Q: What is the starting design, and how does it sit on its target?

A: It is a helical minibinder of 89 residues, and the target is a DUF1858 domain-containing protein from Salipaludibacillus, possibly just one domain of it. All structures and binding effects here are computed, and would need experiments to confirm them.

Target sequence: MKEISLKTSILELCTAHPDLINIMRDIGFVNITKPGMIQSAGRIMTISKGCRAMGFSVEKVSKQLEQQGFKLTD

Starting binder: MPVEEVVREAYDRLEEKYADKPELVRRLRERLLERLLEEMRREGIGEADADGLLRDIEALFALLVSSPNPTERMMEVFIEAVVEAVAAQ

The two are predicted to dock like this:
């Protein structure tokens, strides 16, 4: 189980765990795969902010990430 | 650089980049850039790294342009993200 933070930037998360890119897309963060988006908006966006922007339940996103081997902290 | 100058530069670049969509750029200036500037003023932020803030503003425009119906919630979250990034400088 890999621990990741709700407050870490999307850029840092996807750099450390490239497999998160497709996982996040499948959860509903569909813009993450647009060319250049991780390197640009991903510098200031986080899972926490993404959930607020999209109206996603952090609890549901957390369970989906756990199914893929990632435990959300914070 | 004064944040007002950076925001004006950002608008000029976006107006040129999206010259084929002038109504969208005008609407985003009113709904995003002016609110962003107001939030930075409220937080006491008068200066920022110009290259970083420009890049972040342009990235958020790209997100909004790719979203057919950007919500007020999205706008508020995006404004907060930029303000927090500037404050962390």
């Amino acid at each position: 189980m890999k621990e990741i933070s709700l407050k870490t930037s999307i850029l840092e998360l996807c750099t450390a765990h490239p497999d998160l890119i497709n996982i996040m897309r499948d959860i509903g963060f569909v813009n993450i795969t647009k060319p250049g988006m991780i390197q640009s908006a991903g510098r200031i966006m986080t899972i926490s902010k993404g959930c607020r922007a999209m109206g996603f339940s952090v609890e549901k996103v957390s369970k989906q990430l756990e199914q893929q081997g990632f435990k959300l902290t914070d | 650089m004064p944040v007002e100058e950076v925001v004006r530069e950002a608008y000029d670049r976006l107006e040129e980049k999206y010259a084929d969509k002038p109504e969208l750029v005008r609407r985003l200036r009113e709904r995003l850039l002016e609110r962003l500037l107001e939030e930075m003023r409220r937080e006491g932020i008068g200066e920022a790294d110009a290259d970083g803030l420009l890049r972040d503003i342009e990235a958020l425009f790209a997100l909004l342009v790719s979203s057919p119906n950007p919500t007020e919630r999205m706008m508020e979250v995006f404004i907060e993200a930029v303000v927090e990034a500037v404050a962390a400088q």

The binder's third helix lies along the target's Asn31, Lys34, Met37, Ser40, Ala41, Arg43 and Ile44. Its fourth helix reaches the target's Ile44, Met45, Lys49, Arg52, Ala53 and Met54. Salt bridges join binder Asp56 to target Arg43, binder Glu80 to target Lys49 and Arg52, and binder Glu84 to target Lys49. Each variant is built on and compared with the incumbent, the best design so far.

Q: I only have budget for variants that improve binding. Does Pro2→Arg with Ser66→Ala qualify?

A: It qualifies; predicted binding goes up, and this becomes the incumbent. Binder position 2, in a loop, has no steady target contact either way. Position 66 rests against the target's Lys34 as serine or alanine. Alanine may favor the third helix, but the contacts don't explain the gain, and neither change can be credited alone.

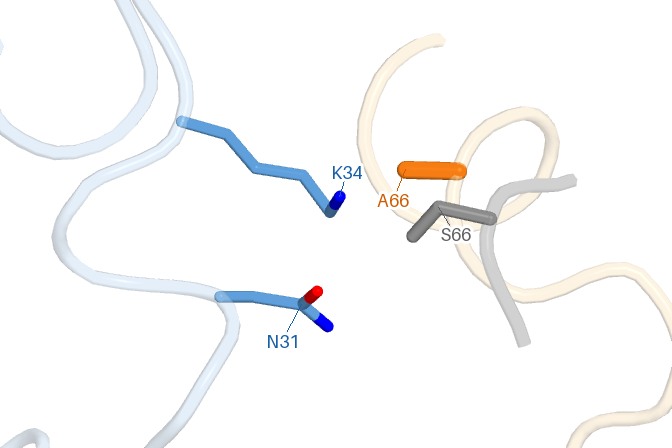
Ser66→Ala near the target's Asn31 and Lys34, with the old side chain gray, the new one orange and target residues blue. Each close-up shows one of several predicted models, with close polar atoms joined by dashes; the text counts only contacts that most of the models share.

Q: Do Ser67→Leu and Arg73→Lys push affinity up or down?

A: Neither direction, by the prediction, so the incumbent stays. The binder's loop residue Ser67 hydrogen-bonds to target Asn31, which leucine only grazes. Binder Arg73 packs against target Arg52 and Ala53, whereas lysine just puts a like charge near Arg52. Binder Met74 gains contact with target Met54, perhaps offsetting the losses.

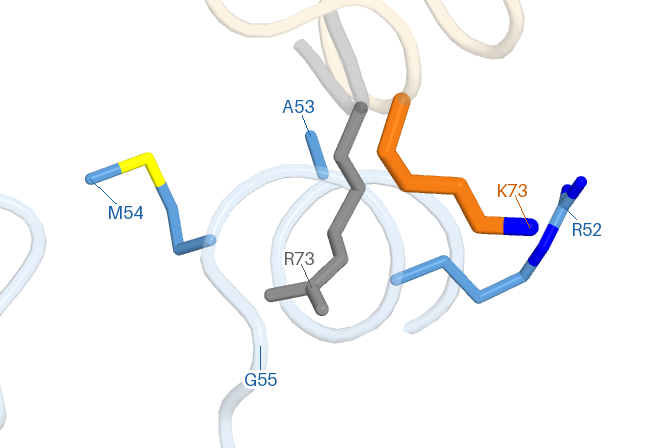
Arg73→Lys beside the target's Arg52, Ala53, Met54 and Gly55.

Q: I'm worried Glu84→Leu might wreck binding. Should I be?

A: Yes, binding is predicted to worsen greatly. Binder Glu84 forms a salt bridge with target Lys49, which leucine cannot do. Leucine instead brushes scattered target residues, including Asn31, Met37 and Ala53, and binder Ala81 loses target Ile44. The binder appears to shift, suggesting that the charge pair helps hold it in place.

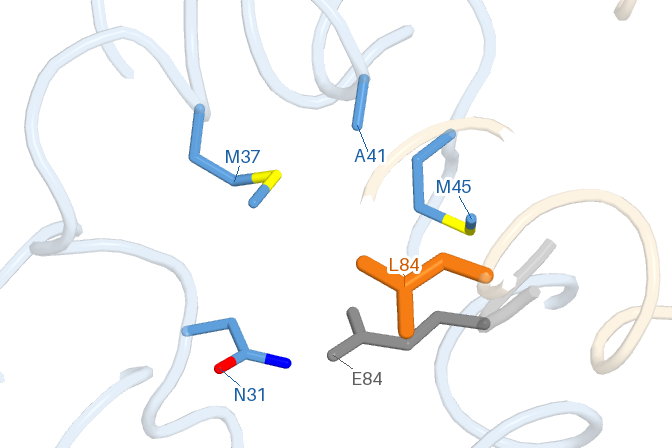
Glu84→Leu with the old binder laid onto the new pose, showing the target's Asn31, Met37, Ala41 and Met45.

Q: Does Ala59→Lys with Phe78→Tyr earn a place in my budget?

A: It doesn't; predicted binding falls steeply. Binder Ala59 sits against target Ser40. Lysine also reaches target Arg43, bringing positive charges together, and Arg43 loses its salt bridge with binder Asp56 and its packing with binder Arg55. Binder position 78 touches target Met45 with either ring. Repulsion is a plausible cause, though the tyrosine may contribute.

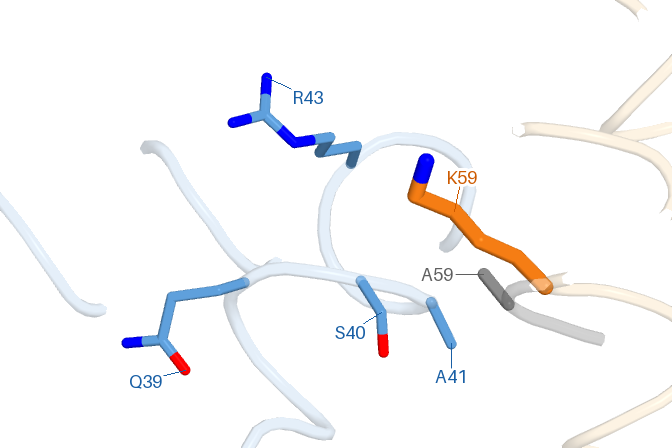
Ala59→Lys beside the target's Gln39, Ser40, Ala41 and Arg43.

Q: Which way do Ala66→Val and Ala81→Leu move affinity?

A: Down, according to the prediction. At binder position 66, valine gives up alanine's packing on target Lys34 and only skims Asn31 and Met37. At binder position 81, leucine keeps target Ile44 and Lys49 and adds Met45. Either larger side chain might crowd a close fit, so added contact need not mean improvement.

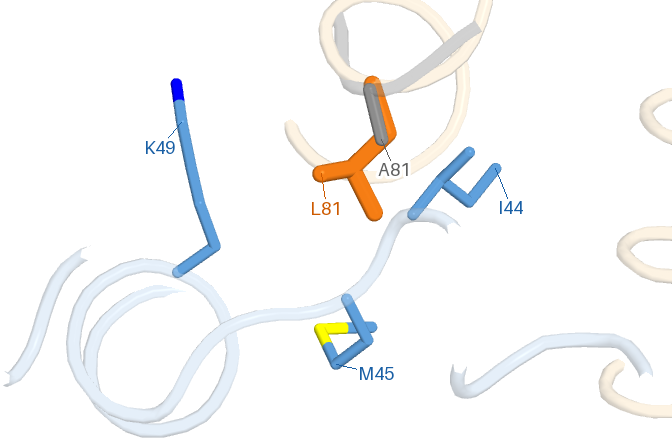
Ala81→Leu beside the target's Ile44, Met45 and Lys49.

Q: Should I fear for binding with Leu60→Arg and Glu80→Lys?

A: Yes, a large loss is predicted. The variant cannot be placed reliably on the target, so its contacts are unknown. In the incumbent, binder Leu60 has no steady target contact and binder Glu80 pairs with target Arg52. Lysine would turn that attraction into repulsion, while arginine would bring charge near the target's hydrophobic Ile44 and Met45. Either could be responsible.

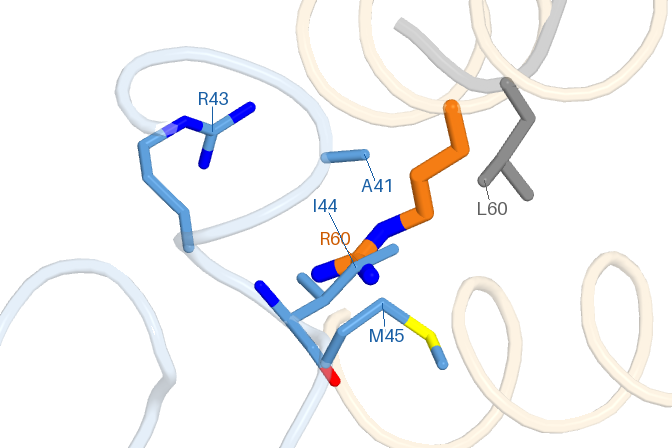
Leu60→Arg with the variant laid onto the earlier design's pose, near the target's Ala41, Arg43, Ile44 and Met45.

Q: Is Ala59→Thr worth paying for?

A: It isn't; computed binding goes down. Threonine keeps alanine's contact with target Ser40 and adds Ala41, while binder Arg73 gains a hydrogen bond to the backbone of target Arg52. Those additions don't explain a loss. Threonine is branched and less comfortable in a helix, so this position may simply prefer something small.

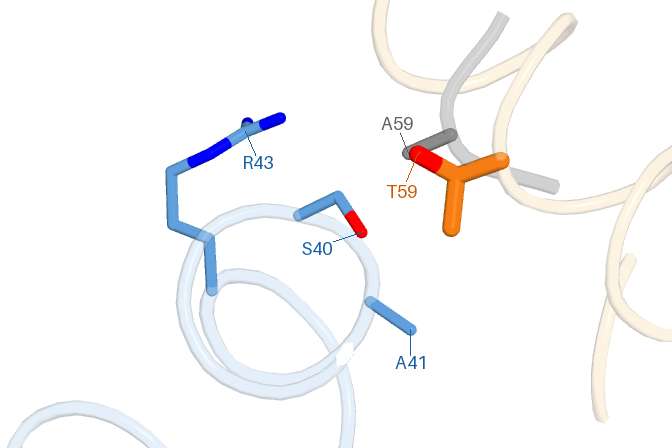
Ala59→Thr beside the target's Ser40, Ala41 and Arg43.

Q: What is your view of Leu60→Ile with Ala81→Pro: up or down?

A: Far down, in the prediction. Isoleucine at binder position 60 only brushes target Ile44, where leucine has no steady contact. Proline keeps alanine's contacts with target Ile44 and Lys49, but binder Arg73 comes away from target Arg52. Proline lacks the backbone hydrogen that a helix needs and may distort the fourth helix, though its effect isn't isolated.

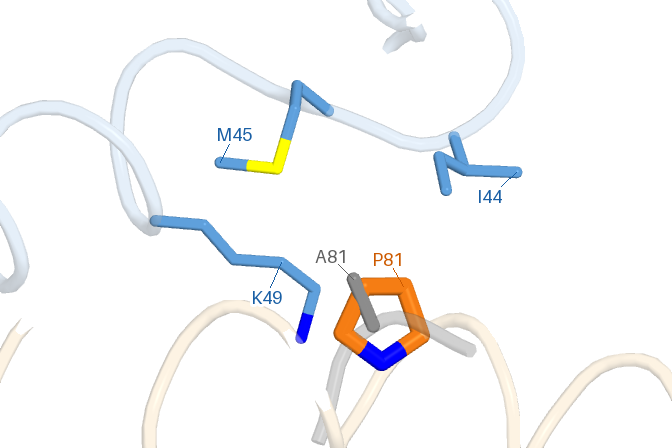
Ala81→Pro beside the target's Ile44, Met45 and Lys49.

Q: Could Ala59→Arg with Val77→Leu ruin binding?

A: Yes, predicted binding is much worse. No dependable arrangement of the complex emerges. Arginine replaces the small binder residue against target Ser40 and would put positive charge near target Arg43. Binder Val77 nestles against target Lys49, Arg52 and Ala53, where leucine may be too long. The two effects can't be separated.

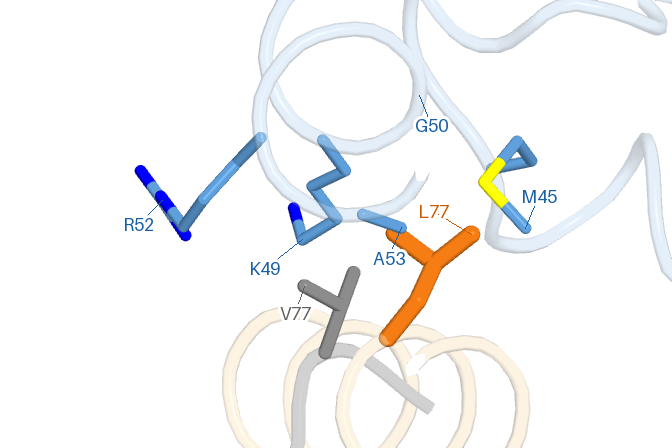
Val77→Leu beside the target's Met45, Lys49, Gly50, Arg52 and Ala53.

Q: Does Gly52→Ala with Ala62→Tyr make the cut?

A: It does; predicted binding rises, and this is the new incumbent. Binder Ala62 only grazes target Met37, whereas tyrosine packs against Pro35 and Met37 and hydrogen-bonds to the backbone of Pro35. Binder Arg55 also gains a backbone hydrogen bond with target Arg43. Binder position 52 makes no steady target contact either way, but alanine may firm up the helix, so both changes could contribute.

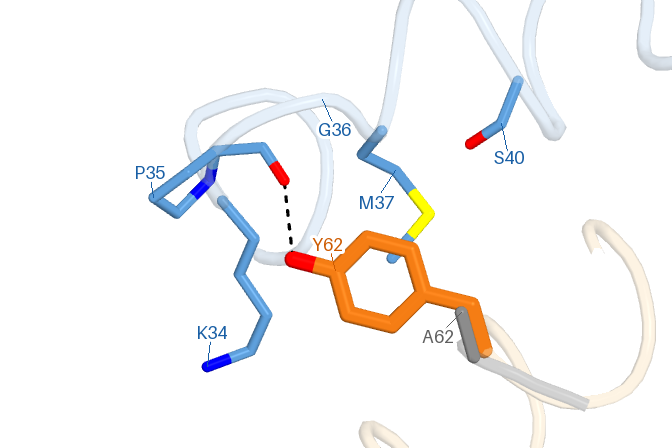
Ala62→Tyr beside the target's Lys34, Pro35, Gly36, Met37 and Ser40.

Q: Do Tyr62→Gln and Val77→Lys raise affinity or lower it?

A: They are predicted to lower it sharply. The binder's placement becomes uncertain, so the explanation rests on the incumbent. Glutamine removes the ring that lies on target Pro35 and Met37. Lysine replaces a compact hydrophobic residue with a positive one beside target Lys49 and Arg52. Both look unfavorable, in unknown proportions.

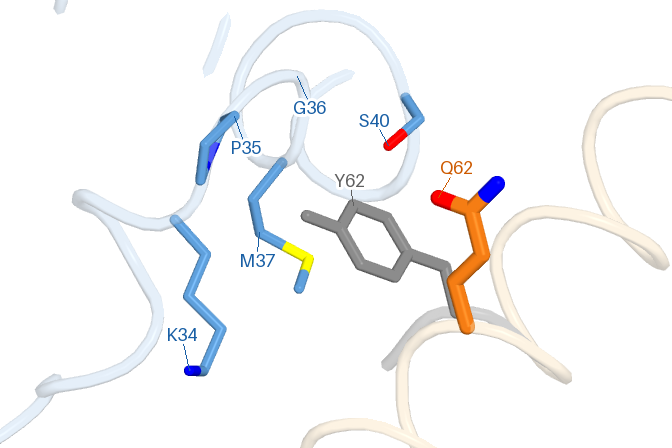
Tyr62→Gln with the variant laid onto the earlier design's pose, near the target's Lys34, Pro35, Gly36, Met37 and Ser40.

Q: Is there reason to worry about Arg73→Tyr with Ala85→Ile?

A: Yes, binding is expected to suffer badly. This variant also lacks a trustworthy position on the target. In the incumbent, binder Arg73 lies against target Arg52, and binder Ala85 just reaches target Ile44. A rigid ring or a branched side chain might fit poorly along the fourth helix, but the contacts don't settle the cause.

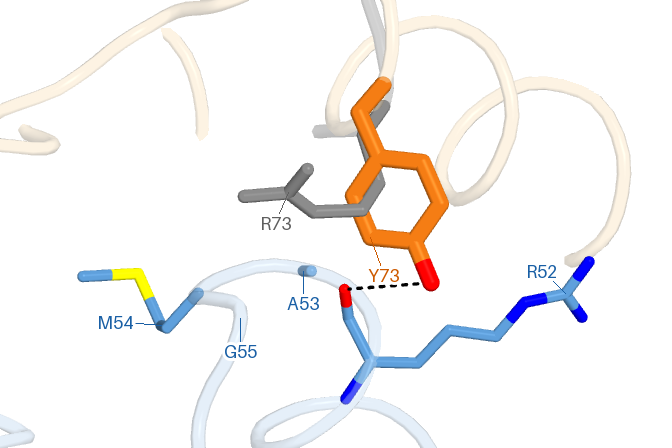
Arg73→Tyr beside the target's Arg52, Ala53, Met54 and Gly55.

Q: With my budget reserved for improvements, does Tyr11→Phe qualify?

A: It qualifies; predicted binding rises greatly, making this the incumbent. Binder position 11, in the first helix, has no steady target contact before or after. Yet binder Leu60 and Leu63 now pack on target Met45, and binder Ala66 on target Asn31. The binder loses the hydrogen bonds from Arg55 to target Arg43 and from Ser67 to target Asn31, plus Ala59's contact with target Ala41. Removing the hydroxyl may let the helices settle differently, favoring hydrophobic packing at the interface.

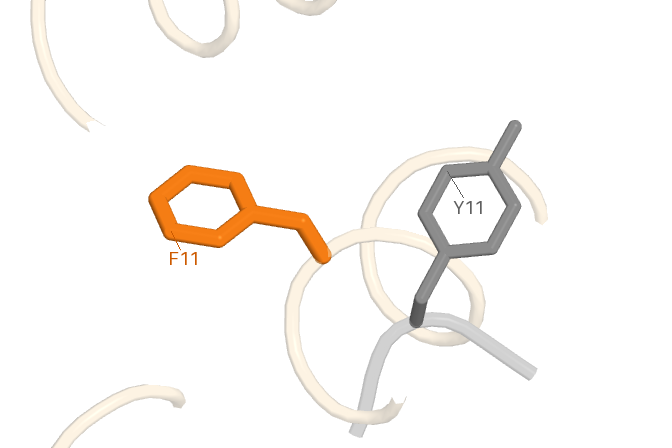
Tyr11→Phe, with no target residue close enough to be drawn.

Q: Does Ala81→Asp send affinity up or down?

A: Down, as modelled. Aspartate keeps alanine's packing on target Lys49 and adds a salt bridge to it. However, binder Leu60 and Val77 both lose target Met45, and Val77 loses Lys49 too. The new charge pair seems not to repay the disturbed packing. With the leucine and proline variants, this suggests that alanine suits the spot.

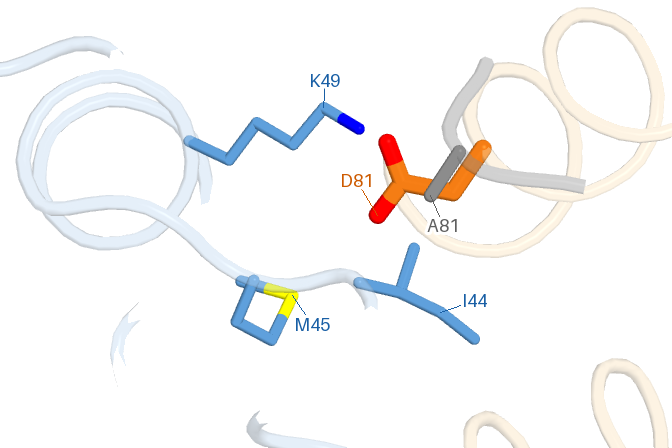
Ala81→Asp beside the target's Ile44, Met45 and Lys49.

Q: I'm uneasy about Asp56→His. Should I be?

A: No, it seems to leave predicted binding alone, and the incumbent stays. Histidine keeps aspartate's packing on target Ile44 but drops the salt bridge to target Arg43. Binder Arg55 also loses its packing on Arg43, while binder Ala85 gains target Ile44. This bridge appears dispensable, or else the added packing compensates.

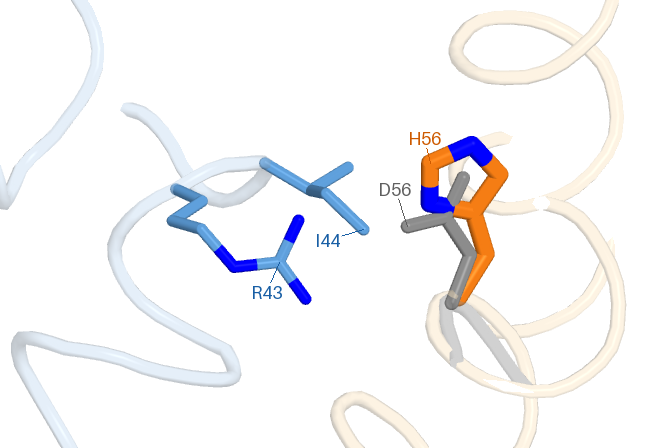
Asp56→His beside the target's Arg43 and Ile44.

Q: Would Leu60→Glu justify the expense?

A: It wouldn't; predicted binding drops heavily. Binder Leu60 now packs against target Ile44 and Met45, and with glutamate the complex has no reliable pose. Burying a charge against those hydrophobic side chains is probably costly, and it may upset the binder's own packing as well.

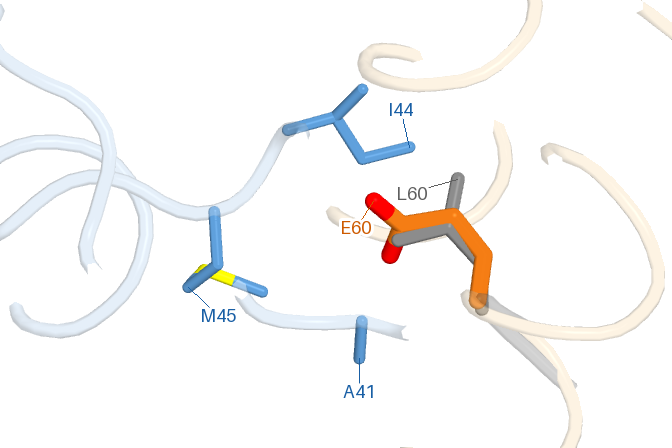
Leu60→Glu beside the target's Ala41, Ile44 and Met45.

Q: Which design comes out best overall?

A: The one carrying Pro2→Arg, Tyr11→Phe, Gly52→Ala, Ala62→Tyr and Ser66→Ala. It is predicted to bind far better than the start, with a confidently modelled interface.

Final binder: MRVEEVVREAFDRLEEKYADKPELVRRLRERLLERLLEEMRREGIGEADADALLRDIEALFYLLVASPNPTERMMEVFIEAVVEAVAAQ

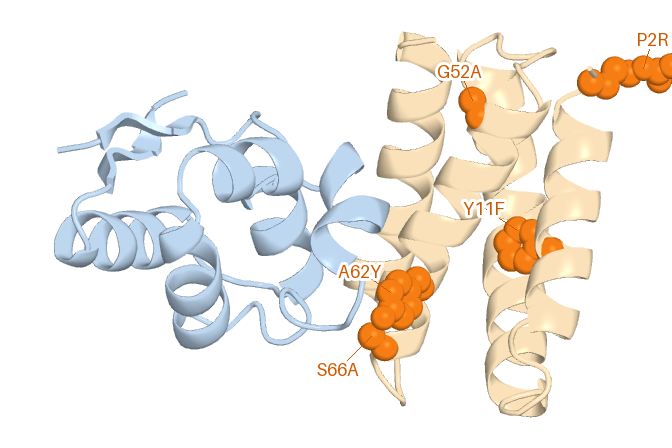
The whole final complex, with the target pale blue, the binder pale orange and the side chains that differ from the start as orange spheres.

Q: What does this target want from a binder?

A: The predictions favor a hydrophobic center, with binder Leu60, Leu63 and Val77 gathered around target Met45 and covering nearby Met37, Ala41, Ile44 and Ala53. Phenylalanine at binder position 11 seems to support this indirectly. They also favor alanines at binder positions 59, 66 and 81, and tyrosine at 62 reaching target Pro35 and Met37, though the evidence for 62 and 66 comes from paired changes.

The favored design keeps acidic side chains at binder positions 84 and 80, facing target Lys49 and Arg52. The case is clearest for Glu84, while Asp56 looks replaceable by histidine.

The predictions argue against charge at binder position 60, larger side chains at 59 and 81, proline within the fourth helix, and new positive charges facing the target's Arg43, Lys49 or Arg52. They also warn against adding a salt bridge at the expense of the packing around target Met45.